Student: Near the end of this target's chain, a lone lysine sits in a helix between a phenylalanine and a methionine, a charge amid greasy neighbors. The target is a DUF3006 family protein from Clostridia: MKIVVGEVMENVIVCESDRETLRLPRELFPRRVFPGDAADYEDGKVTMWDEEQQVEEEQVAMLFKMLM

The binder is an antibody Fv, with heavy and light chains each numbered sequentially rather than by an antibody scheme. It starts as: VH: QVQLVQSGAEVKKPGASVKVSCKASGYRFTRRAMHWVRQAPGQGLEWMGETFLLLGTTTYNEKFKGKATMTRDTSTSTAYMELSSLRSEDTAVYYCTIILGITLGLRYWGQGTLVTVSS VL: DIVMTQTPLSLSVTPGQPASISCRSSQSLLNSNGINLLEWYLQKPGQSPKLLIYKASKRASGVPDRFSGSGSGTGFTLKISRVEAEDVGVYYCFQSLQLPYTFGGGTKLEIK

Structure prediction before any mutation:
């Protein structure tokens, strides 16, 4: 599922999904992670989105807002 | 640590333009949209629009189309809002702010920029 | 546009007493996942707004336990169990379900 980093703490990363707030172990994330970074969380593993995935999401979001 | 630092107060005459800046730090600038909110003196908050900072595309509150132009410079991590054809009714504090995540709310706010329009 | 109506417009509260602020939306604020996209903000005198509550009932980081949010759909309430002097300011509800995003008109809290 998609998550977005909200708060970066020493041992915990606070994340949001569409449905819930998650508190995840810091060690699941790369050393450089910032508030607002997007990732996939699946089977206890975090995979950070790259810039291409962010571009695709932004384009889809803009199209959706334009059609509504 | 996320920080949004806005440009200083401006005093303008009717018919002029003003460009407010909002410099961001402590997060990946292009990963989140920048929102602008205004507050006229003694009044409530009003959402003006958002710029998707990666592509530079903006969705405006219809009320502010033609009045506001929202842009950004990714090389300096700075968002801008320009107000054109200023009138006394445009006197307000203007805030930049970001939503982190889909549902986390407007978590980080700039300090606000007072724009005063007087003849 | 979704109209957000707050009541009361102002209230004056003795320190240590509870306070309750209501927000009503012209349309349901539930998204397709059953989440209320309703937030509460406090703007203290001379300051930028600060997020208190998101998803109708979740406290933002650093917000004291005396603040709580409740409600669903079109009716929402912010409660302060014991008002303190630092709680003075204007409270706004906000919806982020549908463009344009809209704030309530605000509720001013004062200390008696």
């Amino acid at each position: 599922m998609k998550i977005v980093v909200g708060e970066v703490m020493e041992n915990v990363i606070v994340c949001e999904s569409d449905r819930e707030t998650l508190r995840l172990p810091r060690e699941l994330f790369p050393r450089r992670v910032f508030p607002g970074d997007a990732a996939d969380y699946e089977d206890g593993k975090v995979t950070m989105w790259d810039e291409e995935q962010q571009v695709e999401e932004e384009q889809v979001a803009m199209l959706f807002k334009m059609l509504m | 640590q996320v920080q949004l630092v806005q440009s200083g107060a401006e005093v303008k005459k009717p018919g002029a333009s003003v460009k407010v800046s909002c410099k961001a730090s402590g997060y990946r600038f292009t990963r989140r949209a920048m929102h602008w909110v205004r507050q006229a003196p003694g009044q409530g908050l009003e959402w003006m629009g958002e710029t998707f900072l990666l592509l530079g595309t903006t969705t405006y509150n219809e009320k502010f189309k033609g009045k506001a132009t929202m842009t950004r410079d990714t090389s300096t991590s700075t968002a801008y809002m320009e107000l054109s054809s200023l009138r006394s009714e445009d006197t307000a504090v203007y805030y930049c702010t970001i939503i982190l995540g889909i549902t986390l709310g407007l978590r980080y706010w700039g300090q606000g920029t007072l724009v005063t329009v007087s003849s | 546009d979704i109209v957000m109506t707050q009541t009361p417009l102002s209230l004056s509260v003795t320190p240590g007493q509870p306070a309750s602020i209501s927000c009503r939306s012209s349309q349901s604020l539930l998204n397709s996942n059953g989440i209320n996209l309703l937030e509460w903000y406090l703007q203290k005198p001379g300051q930028s707004p600060k997020l208190l509550i998101y998803k109708a009932s979740k406290r933002a980081s650093g917000v004291p336990d005396r603040f709580s949010g409740s409600g669903s759909g079109t009716g929402f309430t912010l409660k302060i169990s014991r008002v303190e002097a630092e709680d003075v300011g204007v409270y706004y509800c906000f919806q982020s379900l549908q463009l344009p995003y809209t704030f309530g008109g605000g509720t001013k809290l004062e200390i008696k």

How are replacements judged?

Tutor: Each trial alters the parent, the best design so far, and is compared with it. Every structure and every effect on binding here comes from computation, with no experiment behind it. The starting design has no reliably modelled position on the target.

Student: If we make heavy L54→Y/G101→L, in CDR-H2 and CDR-H3, does binding suffer?

Tutor: No, it is predicted to hold about steady. Both replacements add bulk, but the antibody still finds no definite place on the target. The starting design remains the parent.

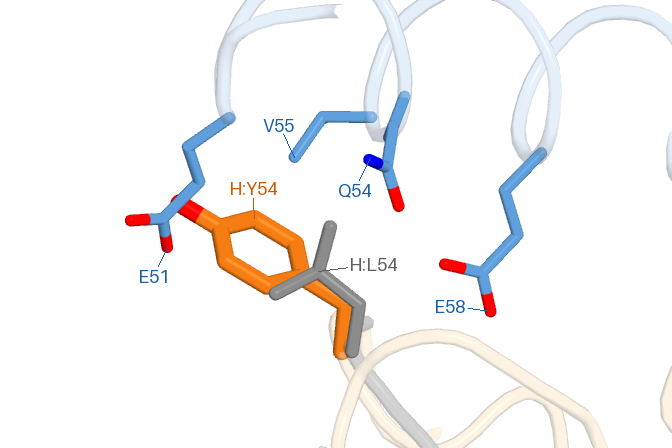
Heavy L54→Y near target E51, Q54, V55 and E58, with the old side chain gray, the new one orange and the target's residues blue. In every panel, a dashed line is a polar contact in that particular model; the text goes by what most predictions agree on, which may be fewer bonds.

Student: Does heavy R28→T/light N33→V, in the first CDR of each chain, compromise recognition?

Tutor: Yes, predicted recognition is compromised. The pair removes a positive charge and a hydrogen-bonding amide, but neither design docks convincingly, so I can't point to a lost contact.

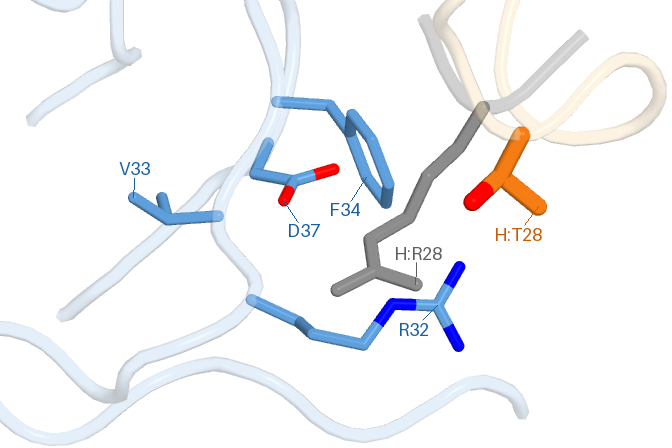
Heavy R28→T with target R32, V33, F34 and D37.

Student: Give a verdict on heavy Y27→S/heavy L100→F/light Y101→K: tighter, looser or the same?

Tutor: Looser, as modelled. CDR-H1 and CDR-L3 each lose an aromatic ring while CDR-H3 gains one. The placement stays uncertain, and the three effects can't be separated.

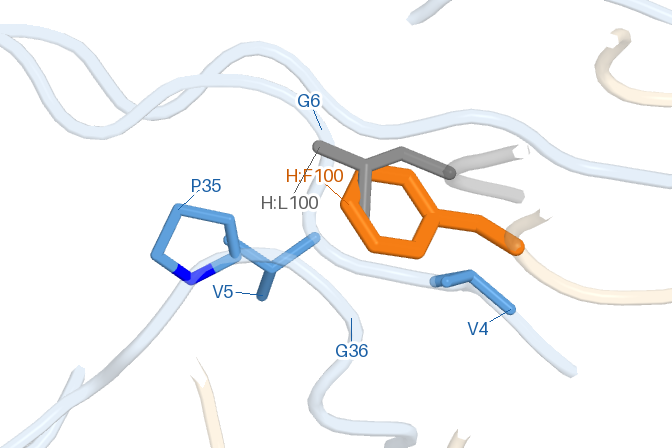
Heavy L100→F with target V4, V5, G6, P35 and G36.

Student: Does the heavy F52→I/G101→K variant show enhanced affinity over the parent?

Tutor: No, its predicted affinity is diminished. CDR-H2 trades a flat ring for a branched chain, and CDR-H3 trades a flexible glycine for a long cation. There are no trustworthy contacts to say which matters.

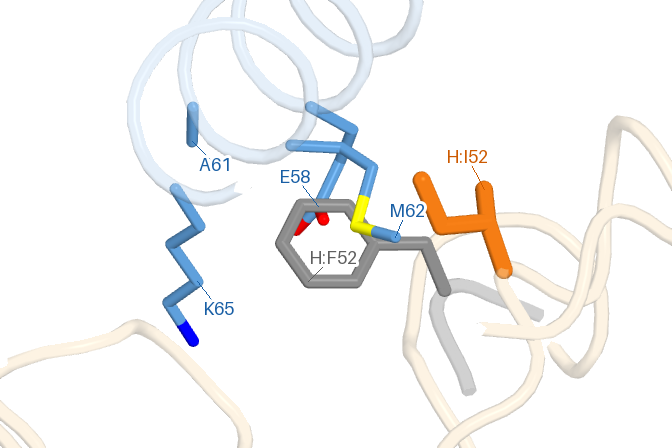
Heavy F52→I with target E58, A61, M62 and K65.

Student: Would heavy R28→Y alone help or hurt the interaction?

Tutor: It is expected to hurt. Threonine here also belonged to a weaker variant, so this CDR-H1 position may prefer arginine's charge or reach. That is an inference, as the docking remains unresolved.

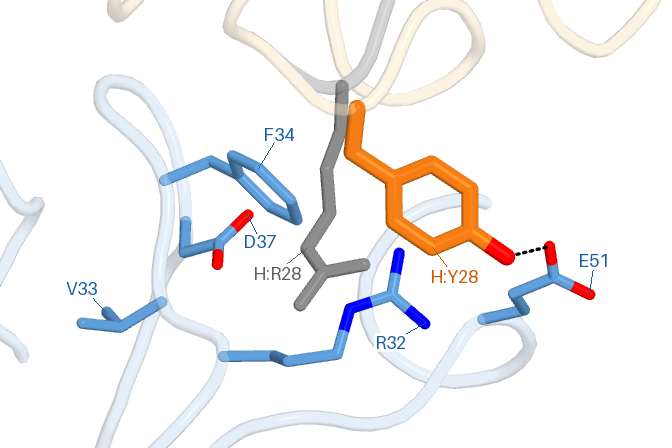
Heavy R28→Y with target R32, V33, F34, D37 and E51.

Student: With heavy G26→K/L100→H, would binding suffer?

Tutor: Yes, the prediction is that it suffers. CDR-H1 gives up a glycine's backbone freedom, and a greasy CDR-H3 side chain becomes a polar ring. Either could cost something, but no dependable complex shows how.

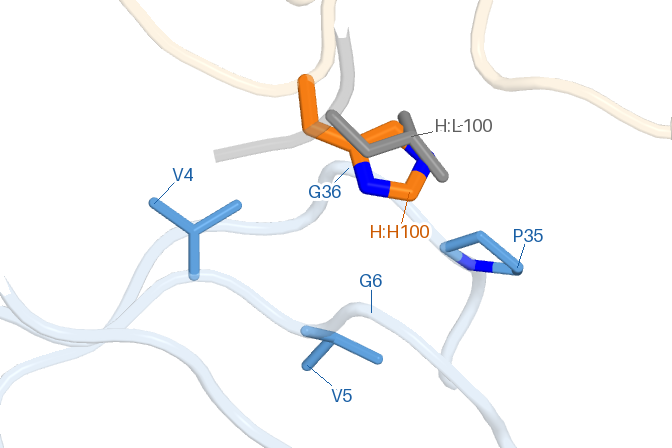
Heavy L100→H with target V4, V5, G6, P35 and G36.

Student: Is recognition compromised by heavy I102→R/L104→K?

Tutor: Yes, in the model it is. Two hydrophobic CDR-H3 residues become cations, and the antibody still fails to settle. The target is rich in acids, but adding positive charge is evidently not enough in itself.

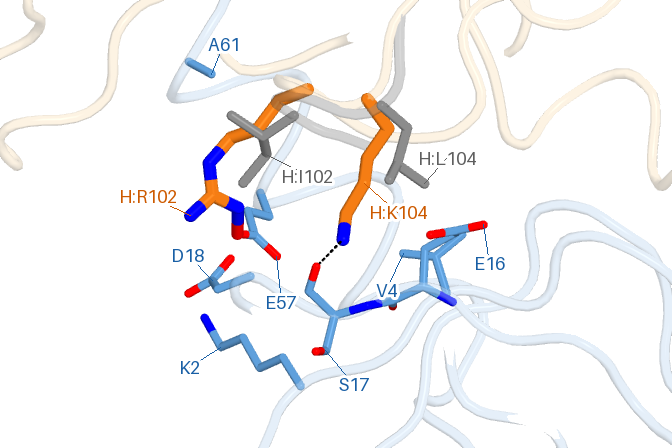
Heavy I102→R/L104→K, with the old binder laid onto the new pose, near target V4, E16, D18 and E57.

Student: What is the verdict on heavy L55→V/light Y54→H, in CDR-H2 and the light framework?

Tutor: About the same predicted binding. The parent has no reliable contacts to compare. In the variant, heavy V55 makes no lasting contact and light H54 only grazes target E16, so we keep the parent.

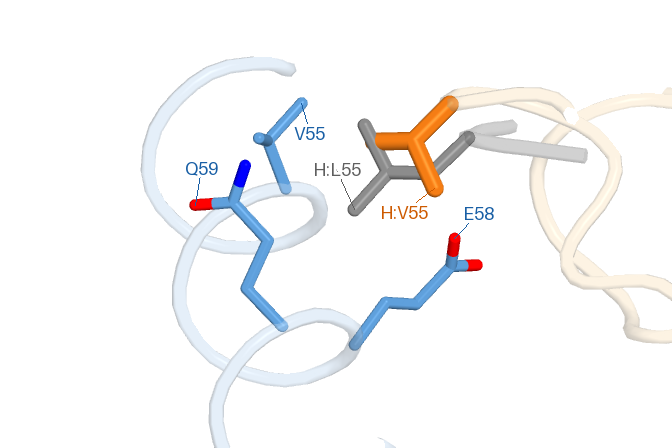
Heavy L55→V with target V55, E58 and Q59.

Student: Is affinity enhanced with heavy Y27→R/Y108→R?

Tutor: No, computed affinity falls. These tyrosines lie in CDR-H1 and at the end of CDR-H3, where aromatic rings often support loop shape. Losing such support is only a guess, since neither complex is well defined.

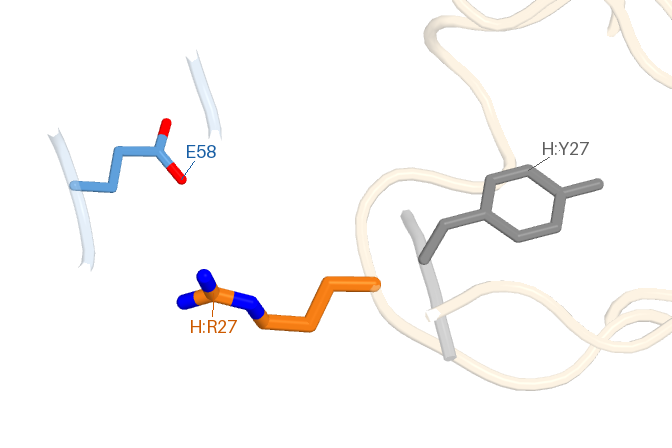
Heavy Y27→R, with the old binder laid onto the new pose, near target E58.

Student: Does heavy L54→T/heavy L55→S/light N31→R help or hurt?

Tutor: It hurts, by prediction. Two CDR-H2 leucines become small and polar, and CDR-L1 gains a charge. Hydrophobic surface is lost, but without a credible placement I can't single out a cause. The parent is still the starting design.

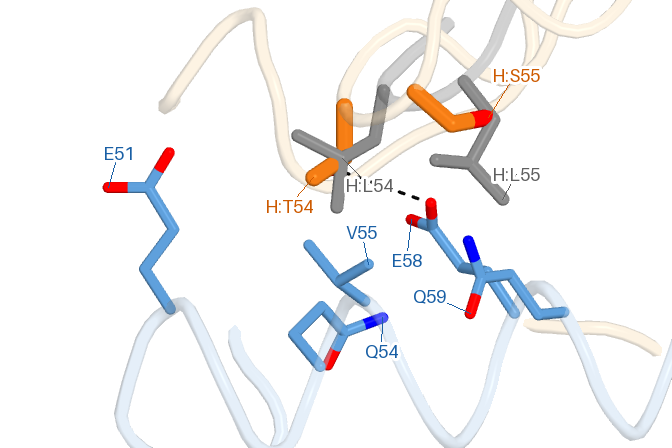
Heavy L54→T/L55→S with target E51, Q54, V55, E58 and Q59.

Student: If we make heavy I102→R/light L99→F, does binding suffer?

Tutor: No, predicted binding actually improves, and a defined complex appears where there was none. In CDR-H3, heavy R102 forms a salt bridge with target E58 and rests against A61, though it also comes near the positive K65. In CDR-L3, light F99 lies against target K65 and M66, whose long side chains offer a ring good hydrophobic surface.

The same arginine was in a weaker variant alongside heavy L104→K, so its company seems to matter. Neither replacement is tested alone, and both enter the new parent.

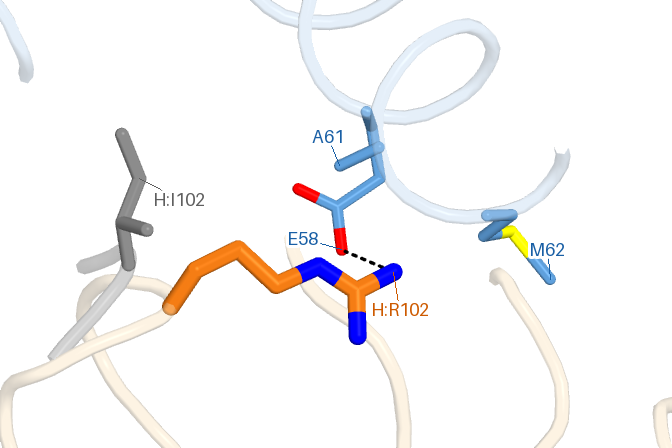
Heavy I102→R, with the old binder laid onto the new pose, near target E58, A61 and M62.

Student: Does heavy E50→F, in CDR-H2, compromise recognition?

Tutor: Yes, modelled recognition is compromised. The glutamate only brushes target M62, and a phenylalanine might seem a better neighbor for methionine, yet the complex loses its defined placement. So faint a contact doesn't explain that. Perhaps the ring disturbs the antibody's own packing.

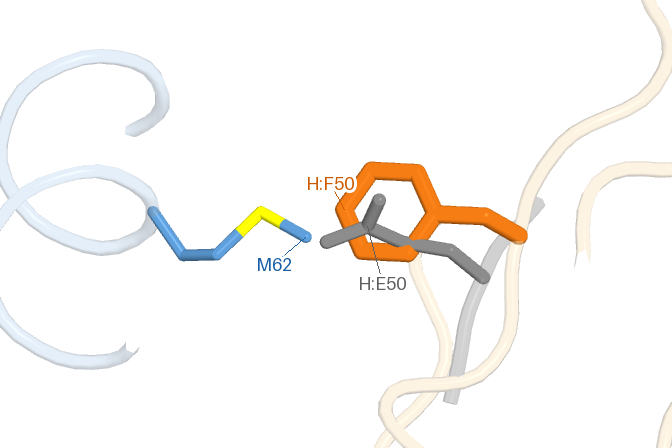
Heavy E50→F with target M62.

Student: Tighter, looser or the same for heavy L104→M, in CDR-H3?

Tutor: Tighter, the prediction says. Leucine and methionine both lie against V4 and E16 on the target's strands. The gains come elsewhere: light K55 forms a salt bridge with target E16, and light F99 makes a backbone-to-backbone hydrogen bond with target K65. The flexible, unbranched methionine may keep the hydrophobic contact while letting the light chain seat better. This becomes the parent.

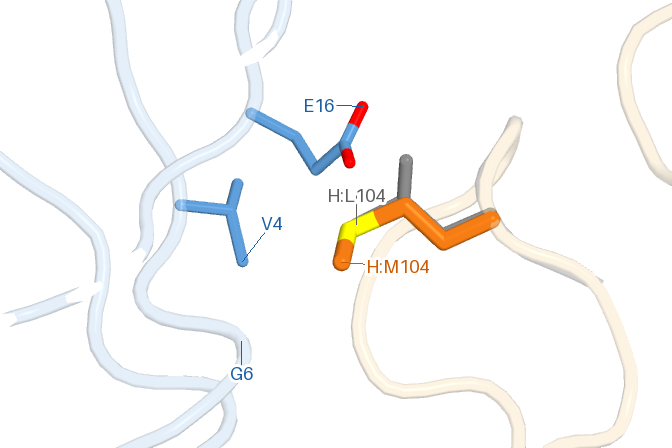
Heavy L104→M with target V4, G6 and E16.

Student: Does heavy T30→A/light L97→I enhance affinity over that parent?

Tutor: No, expected affinity is diminished. In CDR-H1, heavy T30 hydrogen-bonds to target E51, whereas alanine lacks the hydroxyl and hardly reaches it. In CDR-L3, leucine and isoleucine both sit against target M68. The lost bond is the visible difference, though the pair doesn't prove it responsible.

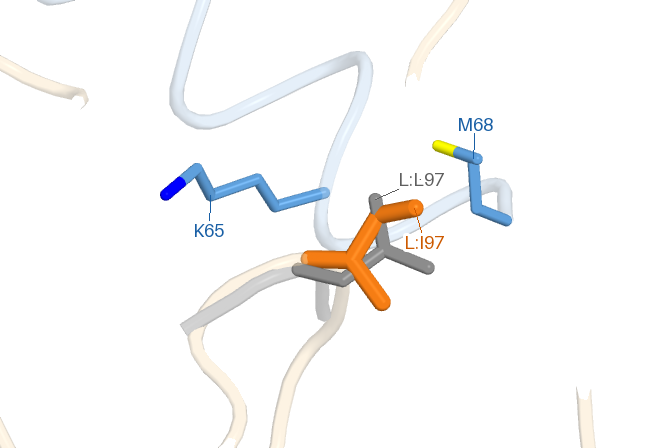
Light L97→I with target K65 and M68.

Student: Would heavy L100→F/light Y101→R help or hurt?

Tutor: It is predicted to hurt badly. Heavy L100 fits against target G6, P35 and G36, while phenylalanine keeps the last two and loses G6. Light Y101 both lies along target K65 and hydrogen-bonds to it, but arginine holds no steady contact, plausibly because it would face another cation.

The damage spreads through CDR-L3: light S96 and F99 lose their hydrogen bonds to target K65, and light L97 leaves target M68. Heavy R28 also ends up near the like-charged target R32. Either replacement could contribute.

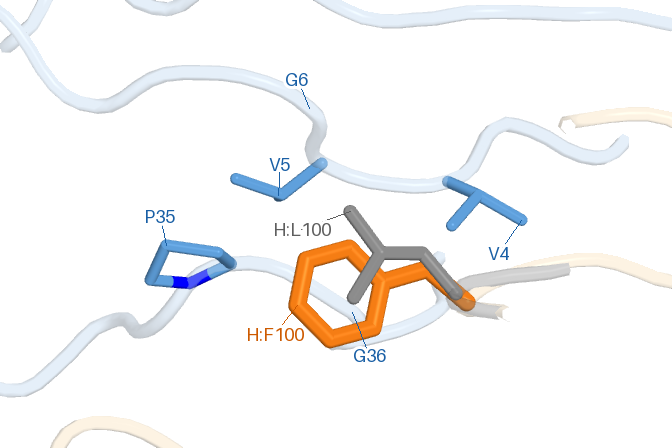
Heavy L100→F with target V4, V5, G6, P35 and G36.

Student: With light I35→T/L97→F, would binding suffer?

Tutor: Yes, severely in the model. Light I35, in CDR-L1, leans on target D18, and the smaller threonine lets go. Light F97 merely skims target M68, where leucine was well seated. Light N33 and K55 lose hydrogen bonds to target D18, and light F99 loses its backbone bond to K65.

Heavy F52 gains contact with target Q59 and M62, and heavy R102 with E57, but these don't compensate. I infer that the light chain's hold matters more.

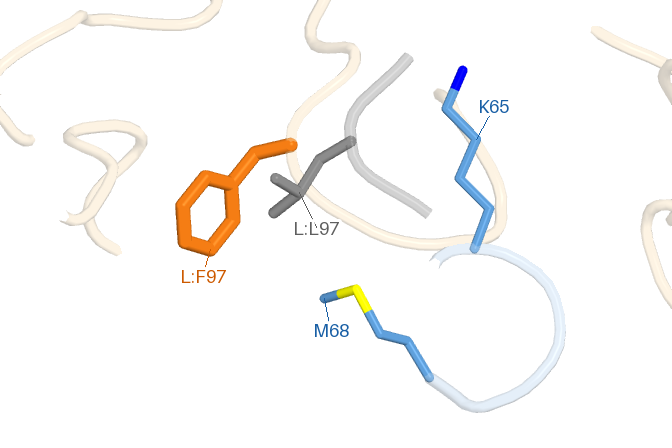
Light L97→F with target K65 and M68.

Student: Does heavy L53→E/light N33→E/light Q98→L compromise recognition?

Tutor: No, predicted recognition improves. Heavy position 53, in CDR-H2, has no stable contact before or after. Light N33 hydrogen-bonds to target D18 and R19, while glutamate loses those bonds and puts its charge beside the acidic D18. In CDR-L3, light Q98 touches target M68, and leucine instead settles against K65.

Heavy L54 now packs against target Q54 and E58, and heavy L55 against E58. Meanwhile heavy T30, R31 and R32 lose hydrogen bonds to target E51, W49 and G36, respectively. The new packing may outweigh the polar losses, which also shows that the heavy T30 bond is not indispensable. All three replacements carry forward, with no individual credit.

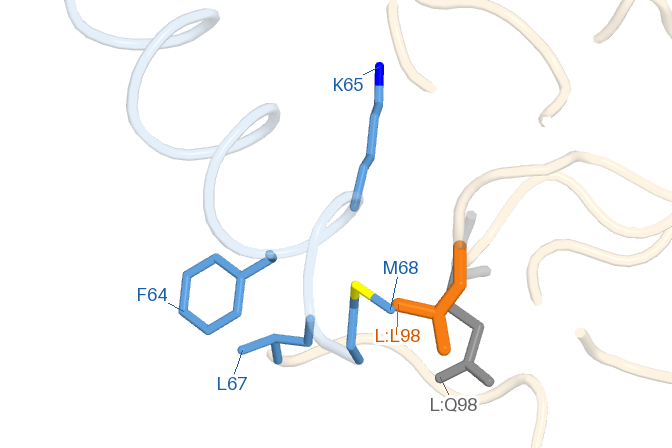
Light Q98→L with target F64, K65, L67 and M68.

Student: And the verdict on light N31→D/L97→I?

Tutor: Tighter, as computed. Light position 31, in CDR-L1, stays clear of the target either way. Light L97 just grazes target K65, and isoleucine grazes F64 as well, so the direct contacts explain little. Elsewhere, light E33 gains a backbone hydrogen bond with target R19, light Y54 packs against E16, and light K55 regains its salt bridge to E16. Heavy R102 also moves away from the positive target K2.

The effect looks indirect. The same isoleucine was in a weaker variant with heavy T30→A, so it is no sure gain by itself. Both replacements are kept.

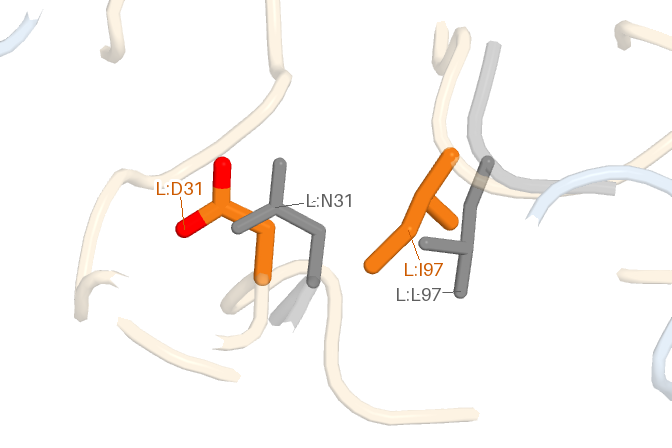
Light N31→D/L97→I, with no target residue close enough to be drawn.

Student: Which design is best overall?

Tutor: That last one. It carries heavy L53→E/I102→R/L104→M and light N31→D/N33→E/L97→I/Q98→L/L99→F. It is predicted to bind far better than the start, with a confidently modelled interface. Its sequence is: VH: QVQLVQSGAEVKKPGASVKVSCKASGYRFTRRAMHWVRQAPGQGLEWMGETFELLGTTTYNEKFKGKATMTRDTSTSTAYMELSSLRSEDTAVYYCTIILGRTMGLRYWGQGTLVTVSS VL: DIVMTQTPLSLSVTPGQPASISCRSSQSLLDSEGINLLEWYLQKPGQSPKLLIYKASKRASGVPDRFSGSGSGTGFTLKISRVEAEDVGVYYCFQSILFPYTFGGGTKLEIK

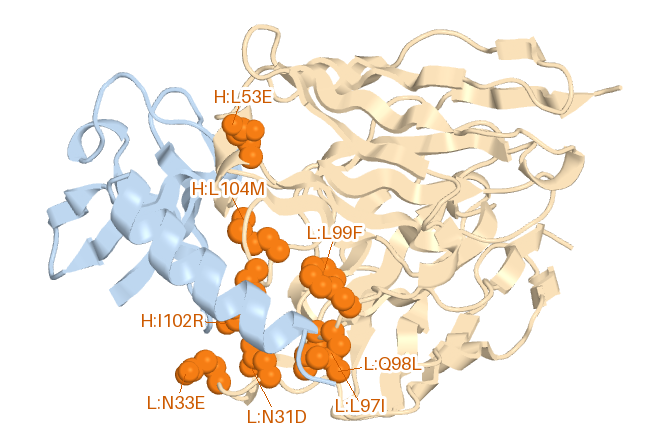
The whole final complex, with the target pale blue, the binder pale orange and side chains that differ from the start as orange spheres.

Student: So what does this target want from a binder?

Tutor: The predictions favor surrounding target K65 with hydrophobic and aromatic side chains. Light L98, F99 and Y101 all lie against it, with hydrogen bonds from the tyrosine and the phenylalanine's backbone. Light F99 also covers target M62 and M66. Along the same helical stretch, heavy F52, L54 and L55 pack around target E58. On the strands and the neighboring loop, the favored side chains are aliphatic: heavy M104 on target V4 and E16, and heavy L100 on G6, P35 and G36.

They also favor cations that meet particular acids. Light K55 pairs with target E16, heavy R28 with D37, and heavy R32 with E58. Heavy R102 ends up paired with target D18, having first met E58. Light Y54 and I35 add packing at target E16 and D18.

Student: And what should I avoid?

Tutor: The predictions go against tyrosine at heavy 28 and phenylalanine at heavy 50, each tested alone. With less certainty, since they came in combinations, they disfavor rings at heavy 100 or light 97, a cation at light 101 or heavy 104, and a small polar residue at light 35. Above all, they favor keeping the light chain's hold on both target K65 and the stretch from E16 to R19, since each of the steepest predicted drops loosens one or both.